# Fitting a nanobody to a mixed polar and hydrophobic site

How does a binder cover an oily phenylalanine and its hydrophobic neighbours while satisfying the glutamines and lysine beside them? Burying nonpolar surface pays, but polar groups stripped of water need new partners. This is the problem posed by our target, a bacterial 4-fold beta flower domain-containing protein.

Target sequence: MSQDFYDRSGTPIAYTEDGVHVFTFSGQPVGYFHDESLYSYVGKHLGRIANGLIRDNRGQVVFFSSDAVGGPMKPMRQLTPLKGLKRLMPLKSMRQLPPMRPMLANSWSQLSGQQLFF

Starting nanobody: EVQLLESGGGEVQPGGSLRLSCAASGFTIYGYAMSWYRQAPGKQREWVSHIFGDGDTSYAESVKGRFTISRDNAKNTLYLQMSSLRAEDTAVYYCARIDLNQYEITYVWGQGTLVTVKP

The two are predicted to dock like this:
Amino acid sequence: MSQDFYDRSGTPIAYTEDGVHVFTFSGQPVGYFHDESLYSYVGKHLGRIANGLIRDNRGQVVFFSSDAVGGPMKPMRQLTPLKGLKRLMPLKSMRQLPPMRPMLANSWSQLSGQQLFF
Amino acid sequence: EVQLLESGGGEVQPGGSLRLSCAASGFTIYGYAMSWYRQAPGKQREWVSHIFGDGDTSYAESVKGRFTISRDNAKNTLYLQMSSLRAEDTAVYYCARIDLNQYEITYVWGQGTLVTVKP
């Protein structure tokens, strides 16, 4: 369902409305979910979503949503920008096989939102 | 000021090799997402290769197995090793740093370096 994703500073970085496709607030596509895994459009496995948390492949938290359960202490969320018109999504390349699930950490990832998606 | 400066372009025969360099200044490339793009005359700029912030790499299908993206953090330089070059690889090659602010994806572009593969 619809979720806004905030980084460790409480800054809104990305969102989904259909629970699958992830966009910047200007409407640029940055990734998509498949079987609770987050992928880039070139097929790279970026991480996983569970309990309102997006974690990298080492199990550390990159983003949280308003309904997040667990993980590190979360800052106050900043107001989200108005959502721009969604741009045409790229074709999805063949996905990497998901890596083995990591142990889930209660720490923030060293990856920023930029570094997760790109 | 953040700047990217490509070099290493030139003329080469089909099947030849070139290594492109992209010297970065005004920031440290470690951990940044960076890409190579190319633009042939009369065509739109197209993606060639990407190095993710974590060091993982990805390639356009047309260059897989022939091109290798890498970086040297000590020299603050991104590379594209090109081999088995073909006429269709003729283009101006651009490196780019990819940023994401809270609203949109933005790019810092270099000026480009010309690669010509003679027929």

Numbering is sequential along each chain, with no antibody scheme. Initially, the binder's CDR loops surround target Phe118, with CDR2 also meeting target Lys44 and CDR3 reaching target Gln114. Each design makes one edit to the parent, the best design so far. All structures and binding effects here are computed and would need checking by experiment.

## 1. Isoleucine 98

What happens if we change isoleucine 98 to aspartate in CDR3? Predicted affinity falls sharply. The isoleucine rests against target Phe118, and its backbone hydrogen-bonds to target Gln114. The variant cannot be placed reliably, so its contacts are unknown, but a charge is plausibly a poor substitute for a hydrocarbon beside that ring.

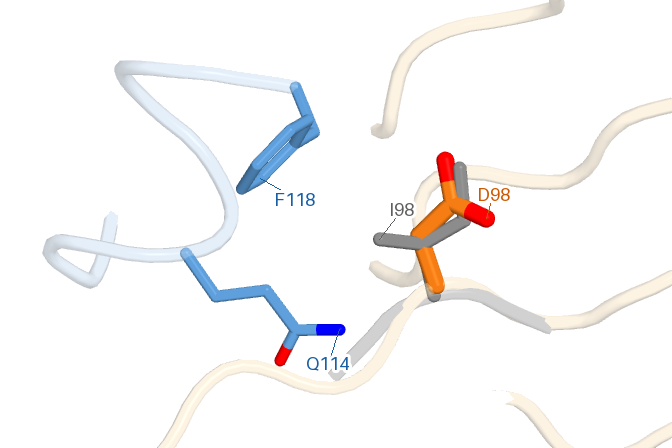
Isoleucine 98 (gray) to aspartate (orange), overlaid on the parent's pose, with target Gln114 and Phe118 (blue). These views use one predicted model apiece and draw its polar contacts as dashes; the text follows the consensus of the predictions, so the two can differ.

## 2. Histidine 50

How does histidine 50 to tryptophan fare in CDR2? It is predicted to diminish binding. Histidine hydrogen-bonds to the backbone of target Phe118, whereas the tryptophan design has no dependable bound arrangement. The larger ring may not fit where that bond forms.

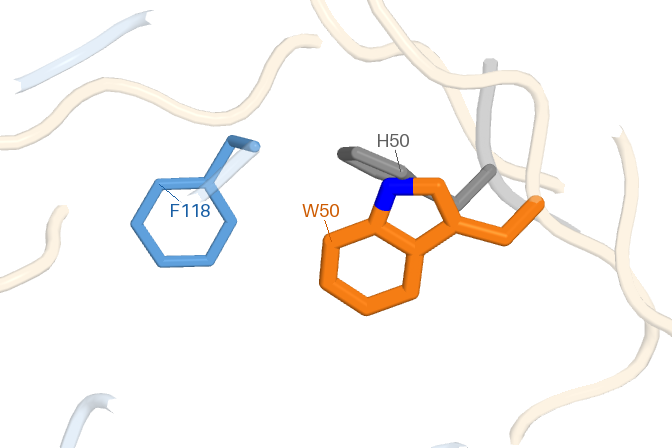
Histidine 50 to tryptophan, with target Phe118.

## 3. Aspartate 99

What about aspartate 99 to tyrosine in CDR3? Computed binding goes down. The parent's aspartate hydrogen-bonds to target Gln114. With tyrosine, the binder's placement becomes uncertain, so we can only suspect that a small acidic residue suits this loop better than a bulky ring.

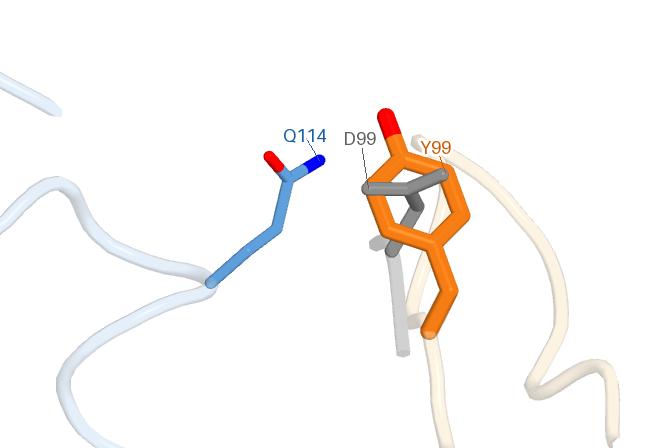
Aspartate 99 to tyrosine, with target Gln114.

## 4. Tyrosine 103

What follows from changing tyrosine 103 to threonine in CDR3? Predicted affinity is about the same, and the parent stays. Threonine keeps backbone hydrogen bonding to target Ser26 but gives up contact with target Thr24 and Pro81. The ring appears dispensable, though new contacts, such as binder Leu100 against target Gln115, may compensate.

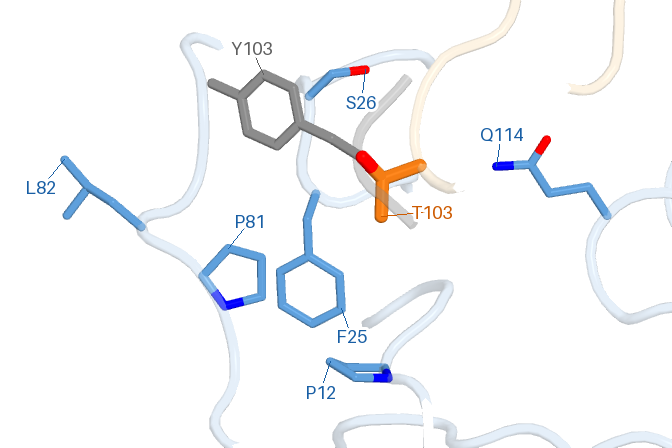
Tyrosine 103 to threonine, with target residues including Phe25, Ser26 and Pro81.

## 5. Glutamate 104

What does glutamate 104 to glycine do, next door? It is predicted to boost binding, and this design becomes the parent. Either residue only grazes target Thr24, Ser26 and Gln28. Binder Gln102 gains contact with target Pro12, while binder Trp47 and Tyr103 lose contacts. These shifts do not explain the gain; perhaps glycine lets the loop adopt a more comfortable shape.

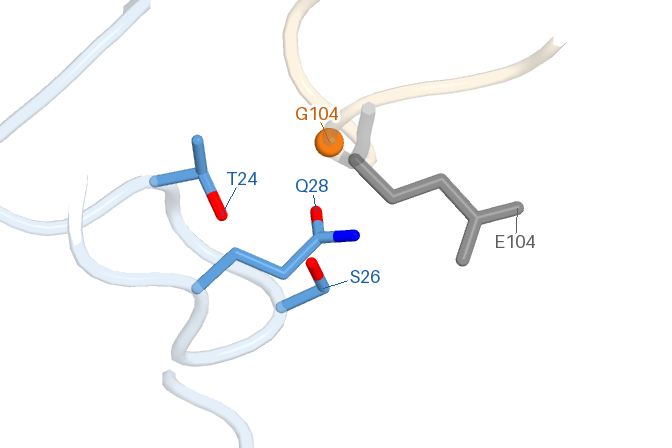
Glutamate 104 to glycine, with target Thr24, Ser26 and Gln28.

## 6. Aspartate 54

Does changing aspartate 54 to glutamate in CDR2 matter? By the model, this design is less likely to bind. Both acids form a salt bridge with target Lys44, but binder Phe52 now loses contact with target Val42. Accommodating the extra methylene may nudge the loop out of place, even though the charge is conserved.

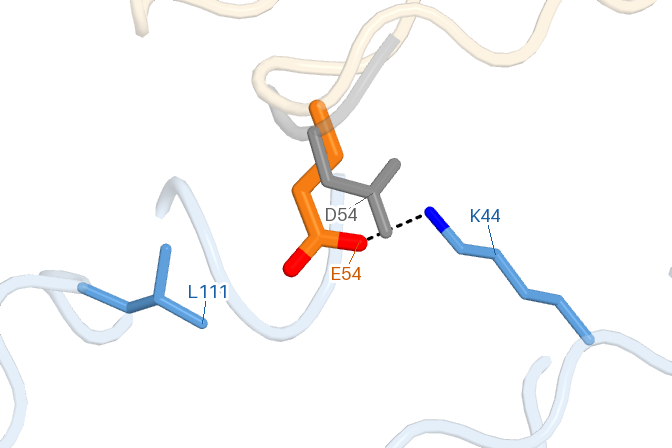
Aspartate 54 to glutamate, with target Lys44 and Leu111.

## 7. Serine 58

What would you expect from serine 58 to alanine in CDR2? Predicted affinity rises, and the edit is carried forward. Serine hardly meets target Val42, whereas alanine settles against it, probably because a methyl suits valine better than a hydroxyl does. The backbone of binder Leu100 also gains a hydrogen bond to target Gln114.

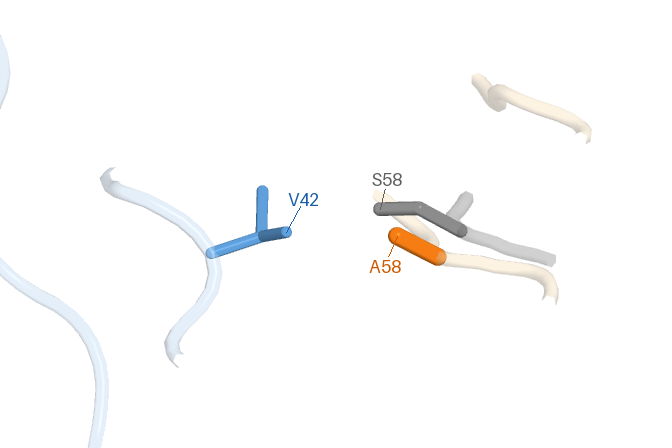
Serine 58 to alanine, with target Val42.

## 8. Leucine 100

Where does leucine 100 to valine in CDR3 take us? Computed binding goes down steeply. Leucine touches target Ile13, Thr24, Gln114 and Phe118; valine keeps Gln114 and Phe118 but misses the others. Binder Ile98 also loses its backbone bond to target Gln114. Both side chains are hydrophobic, so reach seems to make the difference.

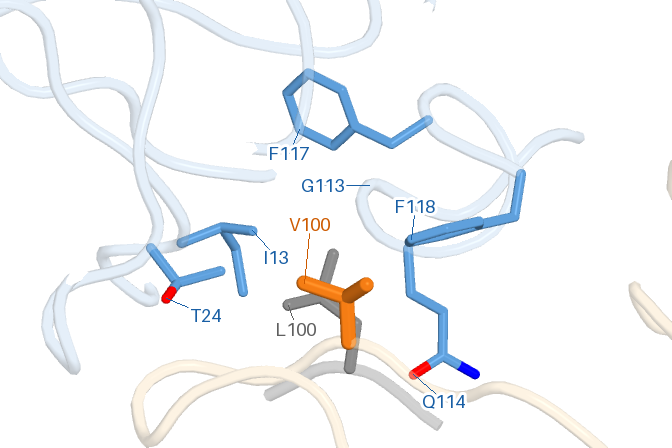
Leucine 100 to valine, with target residues including Ile13, Thr24, Gln114 and Phe118.

## 9. Phenylalanine 52

What comes of adding a hydroxyl in CDR2, phenylalanine 52 to tyrosine? The edit is predicted to be harmful. Both rings lie against target Lys44 and Phe118, but tyrosine trades contact with target Val42 for a hydrogen bond to target Ser40. That bond may not repay the lost packing and the cost of taking a hydroxyl out of water.

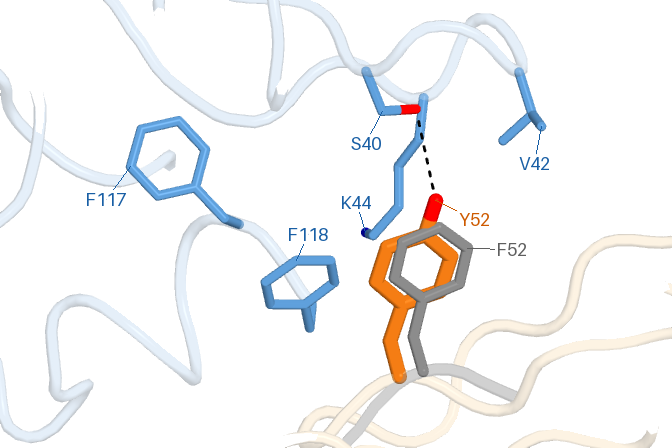
Phenylalanine 52 to tyrosine, with target Ser40, Val42, Lys44, Phe117 and Phe118.

## 10. Glutamine 102

How does glutamine 102 to leucine play out in CDR3? Predicted affinity falls a long way. Glutamine lies against target Thr11 and Pro12, while leucine finds no lasting contact with the target. Despite its similar size, leucine may lack the polar end that helps a side chain settle here.

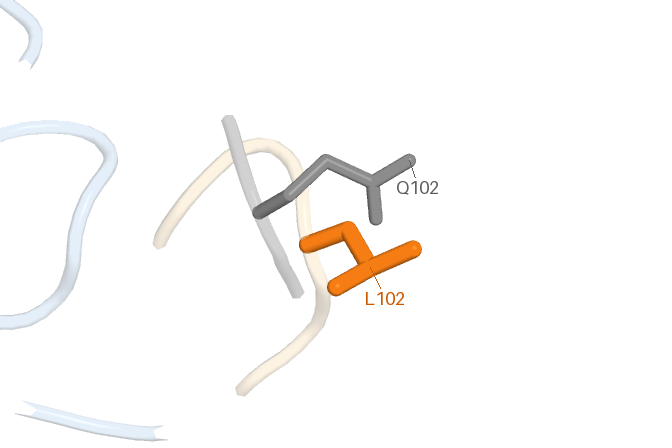
Glutamine 102 to leucine, with the parent overlaid on the new pose and no target residue near enough to draw.

## 11. Glycine 53

What if we change glycine 53 to tryptophan in CDR2? Computed binding goes up greatly, making this the new parent. Glycine offers only a backbone-to-backbone hydrogen bond with target Phe118. Tryptophan retains it, spreads over target Leu111, Gln115 and Phe118, and hydrogen-bonds to the backbone of that glutamine. The indole seems to fill unused space with a broad face and a polar NH, outweighing a backbone bond lost between binder Ile98 and target Gln114.

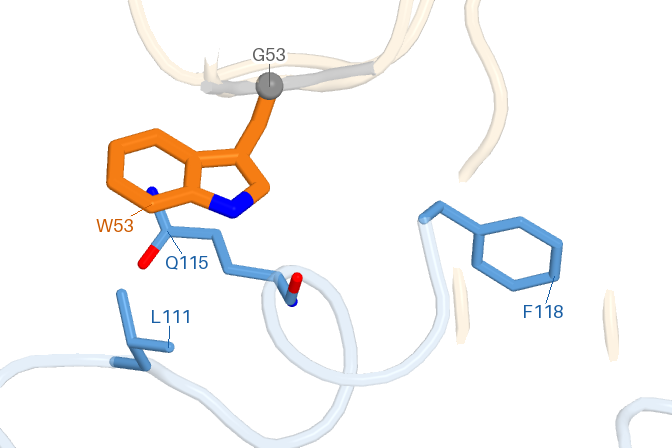
Glycine 53 to tryptophan, with target Leu111, Gln115 and Phe118.

## 12. Alanine 58

And alanine 58 to leucine? By the model, the design is far less likely to bind. Leucine still contacts target Val42, but packing is lost between binder Asp56 and target Lys44, and between binder Gln102 and target Pro81. Taken with serine, this suggests a nonpolar spot with little room, where extra bulk shifts the binder.

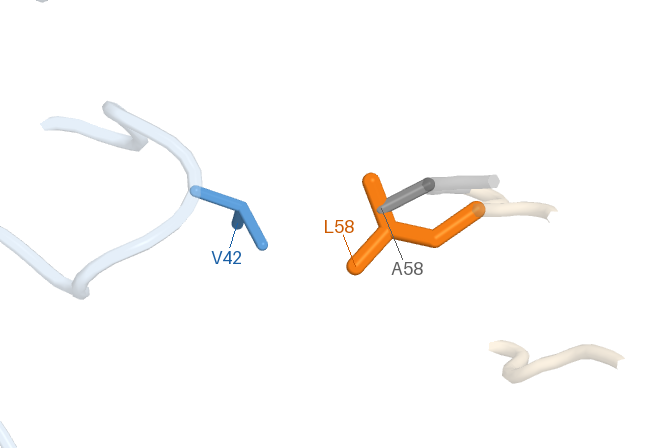
Alanine 58 to leucine, with target Val42.

## 13. Leucine 100

What is the effect of leucine 100 to glutamine? It is predicted to diminish binding severely. In this parent, leucine nestles among target Ile13, Gln114 and Phe118; glutamine yields no trustworthy picture of the complex. Valine is nonpolar but short and glutamine long but polar, so the position probably needs both length and hydrophobicity.

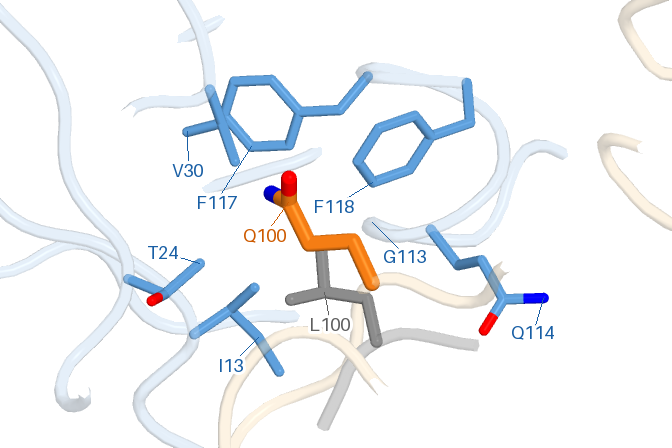
Leucine 100 to glutamine, overlaid on the parent's pose, with target residues including Ile13, Gln114 and Phe118.

## 14. Tyrosine 103

What happens when the side chain goes altogether, tyrosine 103 to glycine? The edit is predicted to be harmless but no real gain, so the parent keeps tyrosine. Contact with target Pro81 disappears, while the backbone hydrogen bond to target Ser26 survives. As with threonine, the main chain appears to do the useful work.

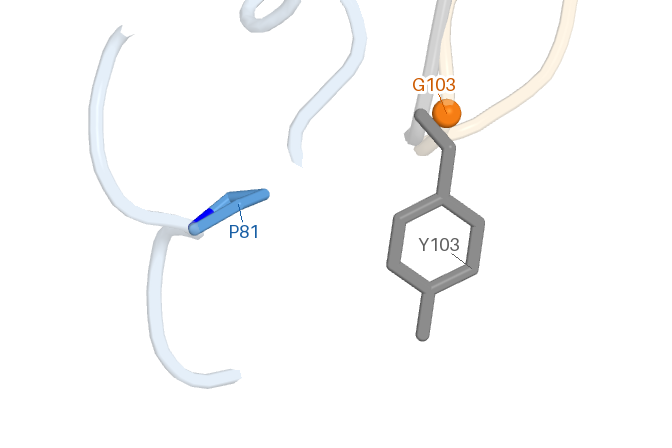
Tyrosine 103 to glycine, with target Pro81.

## 15. Glutamine 102

How about glutamine 102 to tyrosine? Computed binding hardly moves, and glutamine stays. Tyrosine preserves contact with target Thr11, Pro12 and Pro81 and adds a hydrogen bond to the backbone of target Leu79, while binder Tyr103 leaves target Pro81. Unlike leucine, both tolerated residues have a polar tip, which may be why either serves.

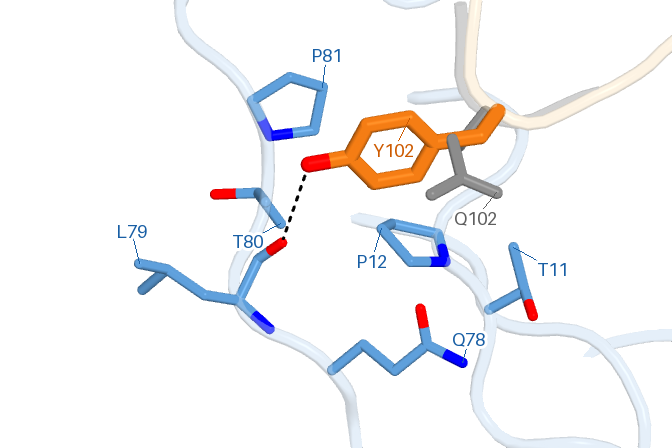
Glutamine 102 to tyrosine, with target residues including Thr11, Pro12, Leu79 and Pro81.

## 16. Aspartate 99

What does aspartate 99 to tyrosine do in the current parent? Predicted affinity falls heavily. Aspartate now only brushes target Gln114, and tyrosine presses against it. However, binder Gly31 loses its backbone bond to target Gln115, and binder Tyr103 loses target Ser26 and Pro81. Both tyrosine designs fit the idea that aspartate supports the loop's shape in a way the ring cannot.

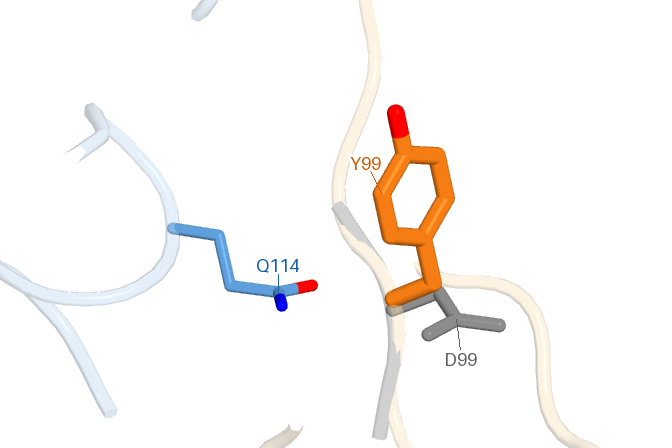
Aspartate 99 to tyrosine, beside target Gln114.

## 17. Isoleucine 98

Which way does isoleucine 98 to tyrosine go? It is predicted to be harmful. Tyrosine still meets target Phe118 and regains the backbone bond to target Gln114, but binder Ile105 loses target Val30. Alongside the aspartate result, this suggests that a moderately sized, nonpolar side chain fits best.

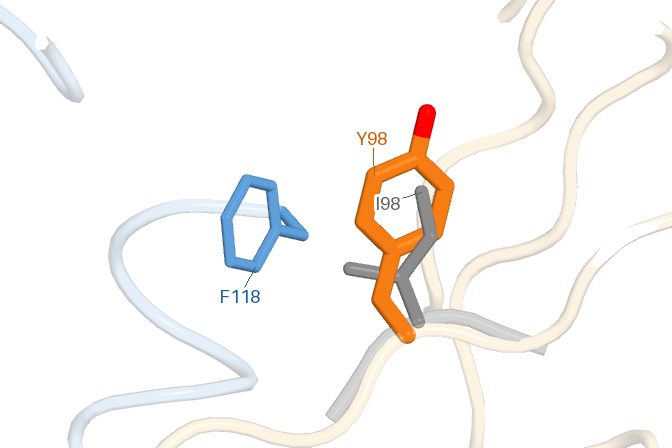
Isoleucine 98 to tyrosine, with target Phe118.

## 18. Tryptophan 53

What do we get from tryptophan 53 to isoleucine? Computed binding goes down sharply. Isoleucine keeps the backbone bond with target Phe118 and touches target Gln115, but loses the hydrogen bond to that glutamine and the packing against target Leu111 and Phe118. Binder Leu100 and Tyr103 lose backbone bonds too. Hydrophobicity alone apparently cannot replace the indole's breadth and hydrogen bonding.

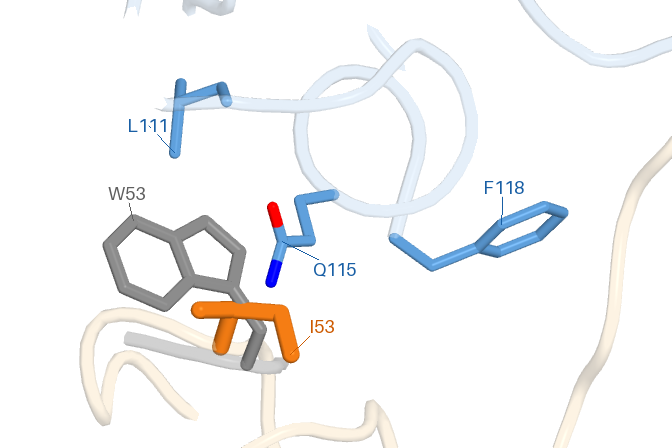
Tryptophan 53 to isoleucine, with target Leu111, Gln115 and Phe118.

## What does this target want from a binder?

The best of the series is design 11, which combines glutamate 104 to glycine, serine 58 to alanine and glycine 53 to tryptophan. Its predicted binding is far better than that of the starting nanobody, and its interface is modelled with confidence.

Its sequence: EVQLLESGGGEVQPGGSLRLSCAASGFTIYGYAMSWYRQAPGKQREWVSHIFWDGDTAYAESVKGRFTISRDNAKNTLYLQMSSLRAEDTAVYYCARIDLNQYGITYVWGQGTLVTVKP

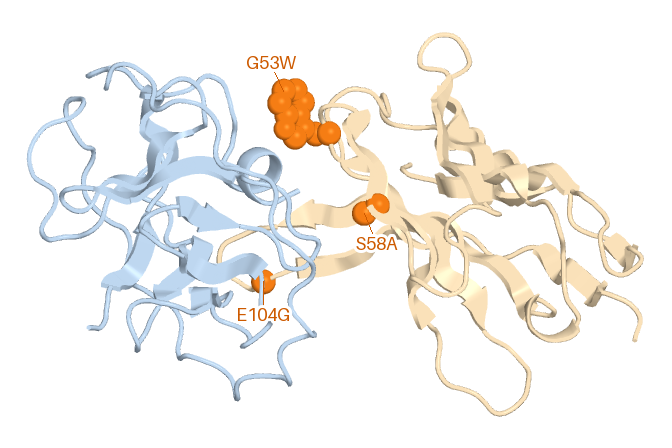
The whole complex, with the target pale blue, the binder pale orange and side chains that differ from the start as orange spheres.

The predictions favor a closely fitted hydrophobic collar around target Phe118. On the binder, that means a broad indole at 53, an unsubstituted phenyl ring at 52, isoleucine at 98 and leucine's nonpolar reach at 100. Binder Ala33 and Ile105 complete the collar, though neither is varied here.

Around it, they favor a small nonpolar residue at binder position 58 facing target Val42, and aspartate at 54, which joins binder Asp56 in pairing with target Lys44. In CDR3 they favor aspartate at 99, a polar-tipped side chain at 102 and glycine at 104. Position 103 bonds through its backbone and tolerates smaller residues.

By the same predictions, a binder should avoid extra bulk at 50, 58, 98 and 99, added polarity at 52, 98 and 100, smaller side chains at 53 and 100, a longer acid at 54, and leucine at 102.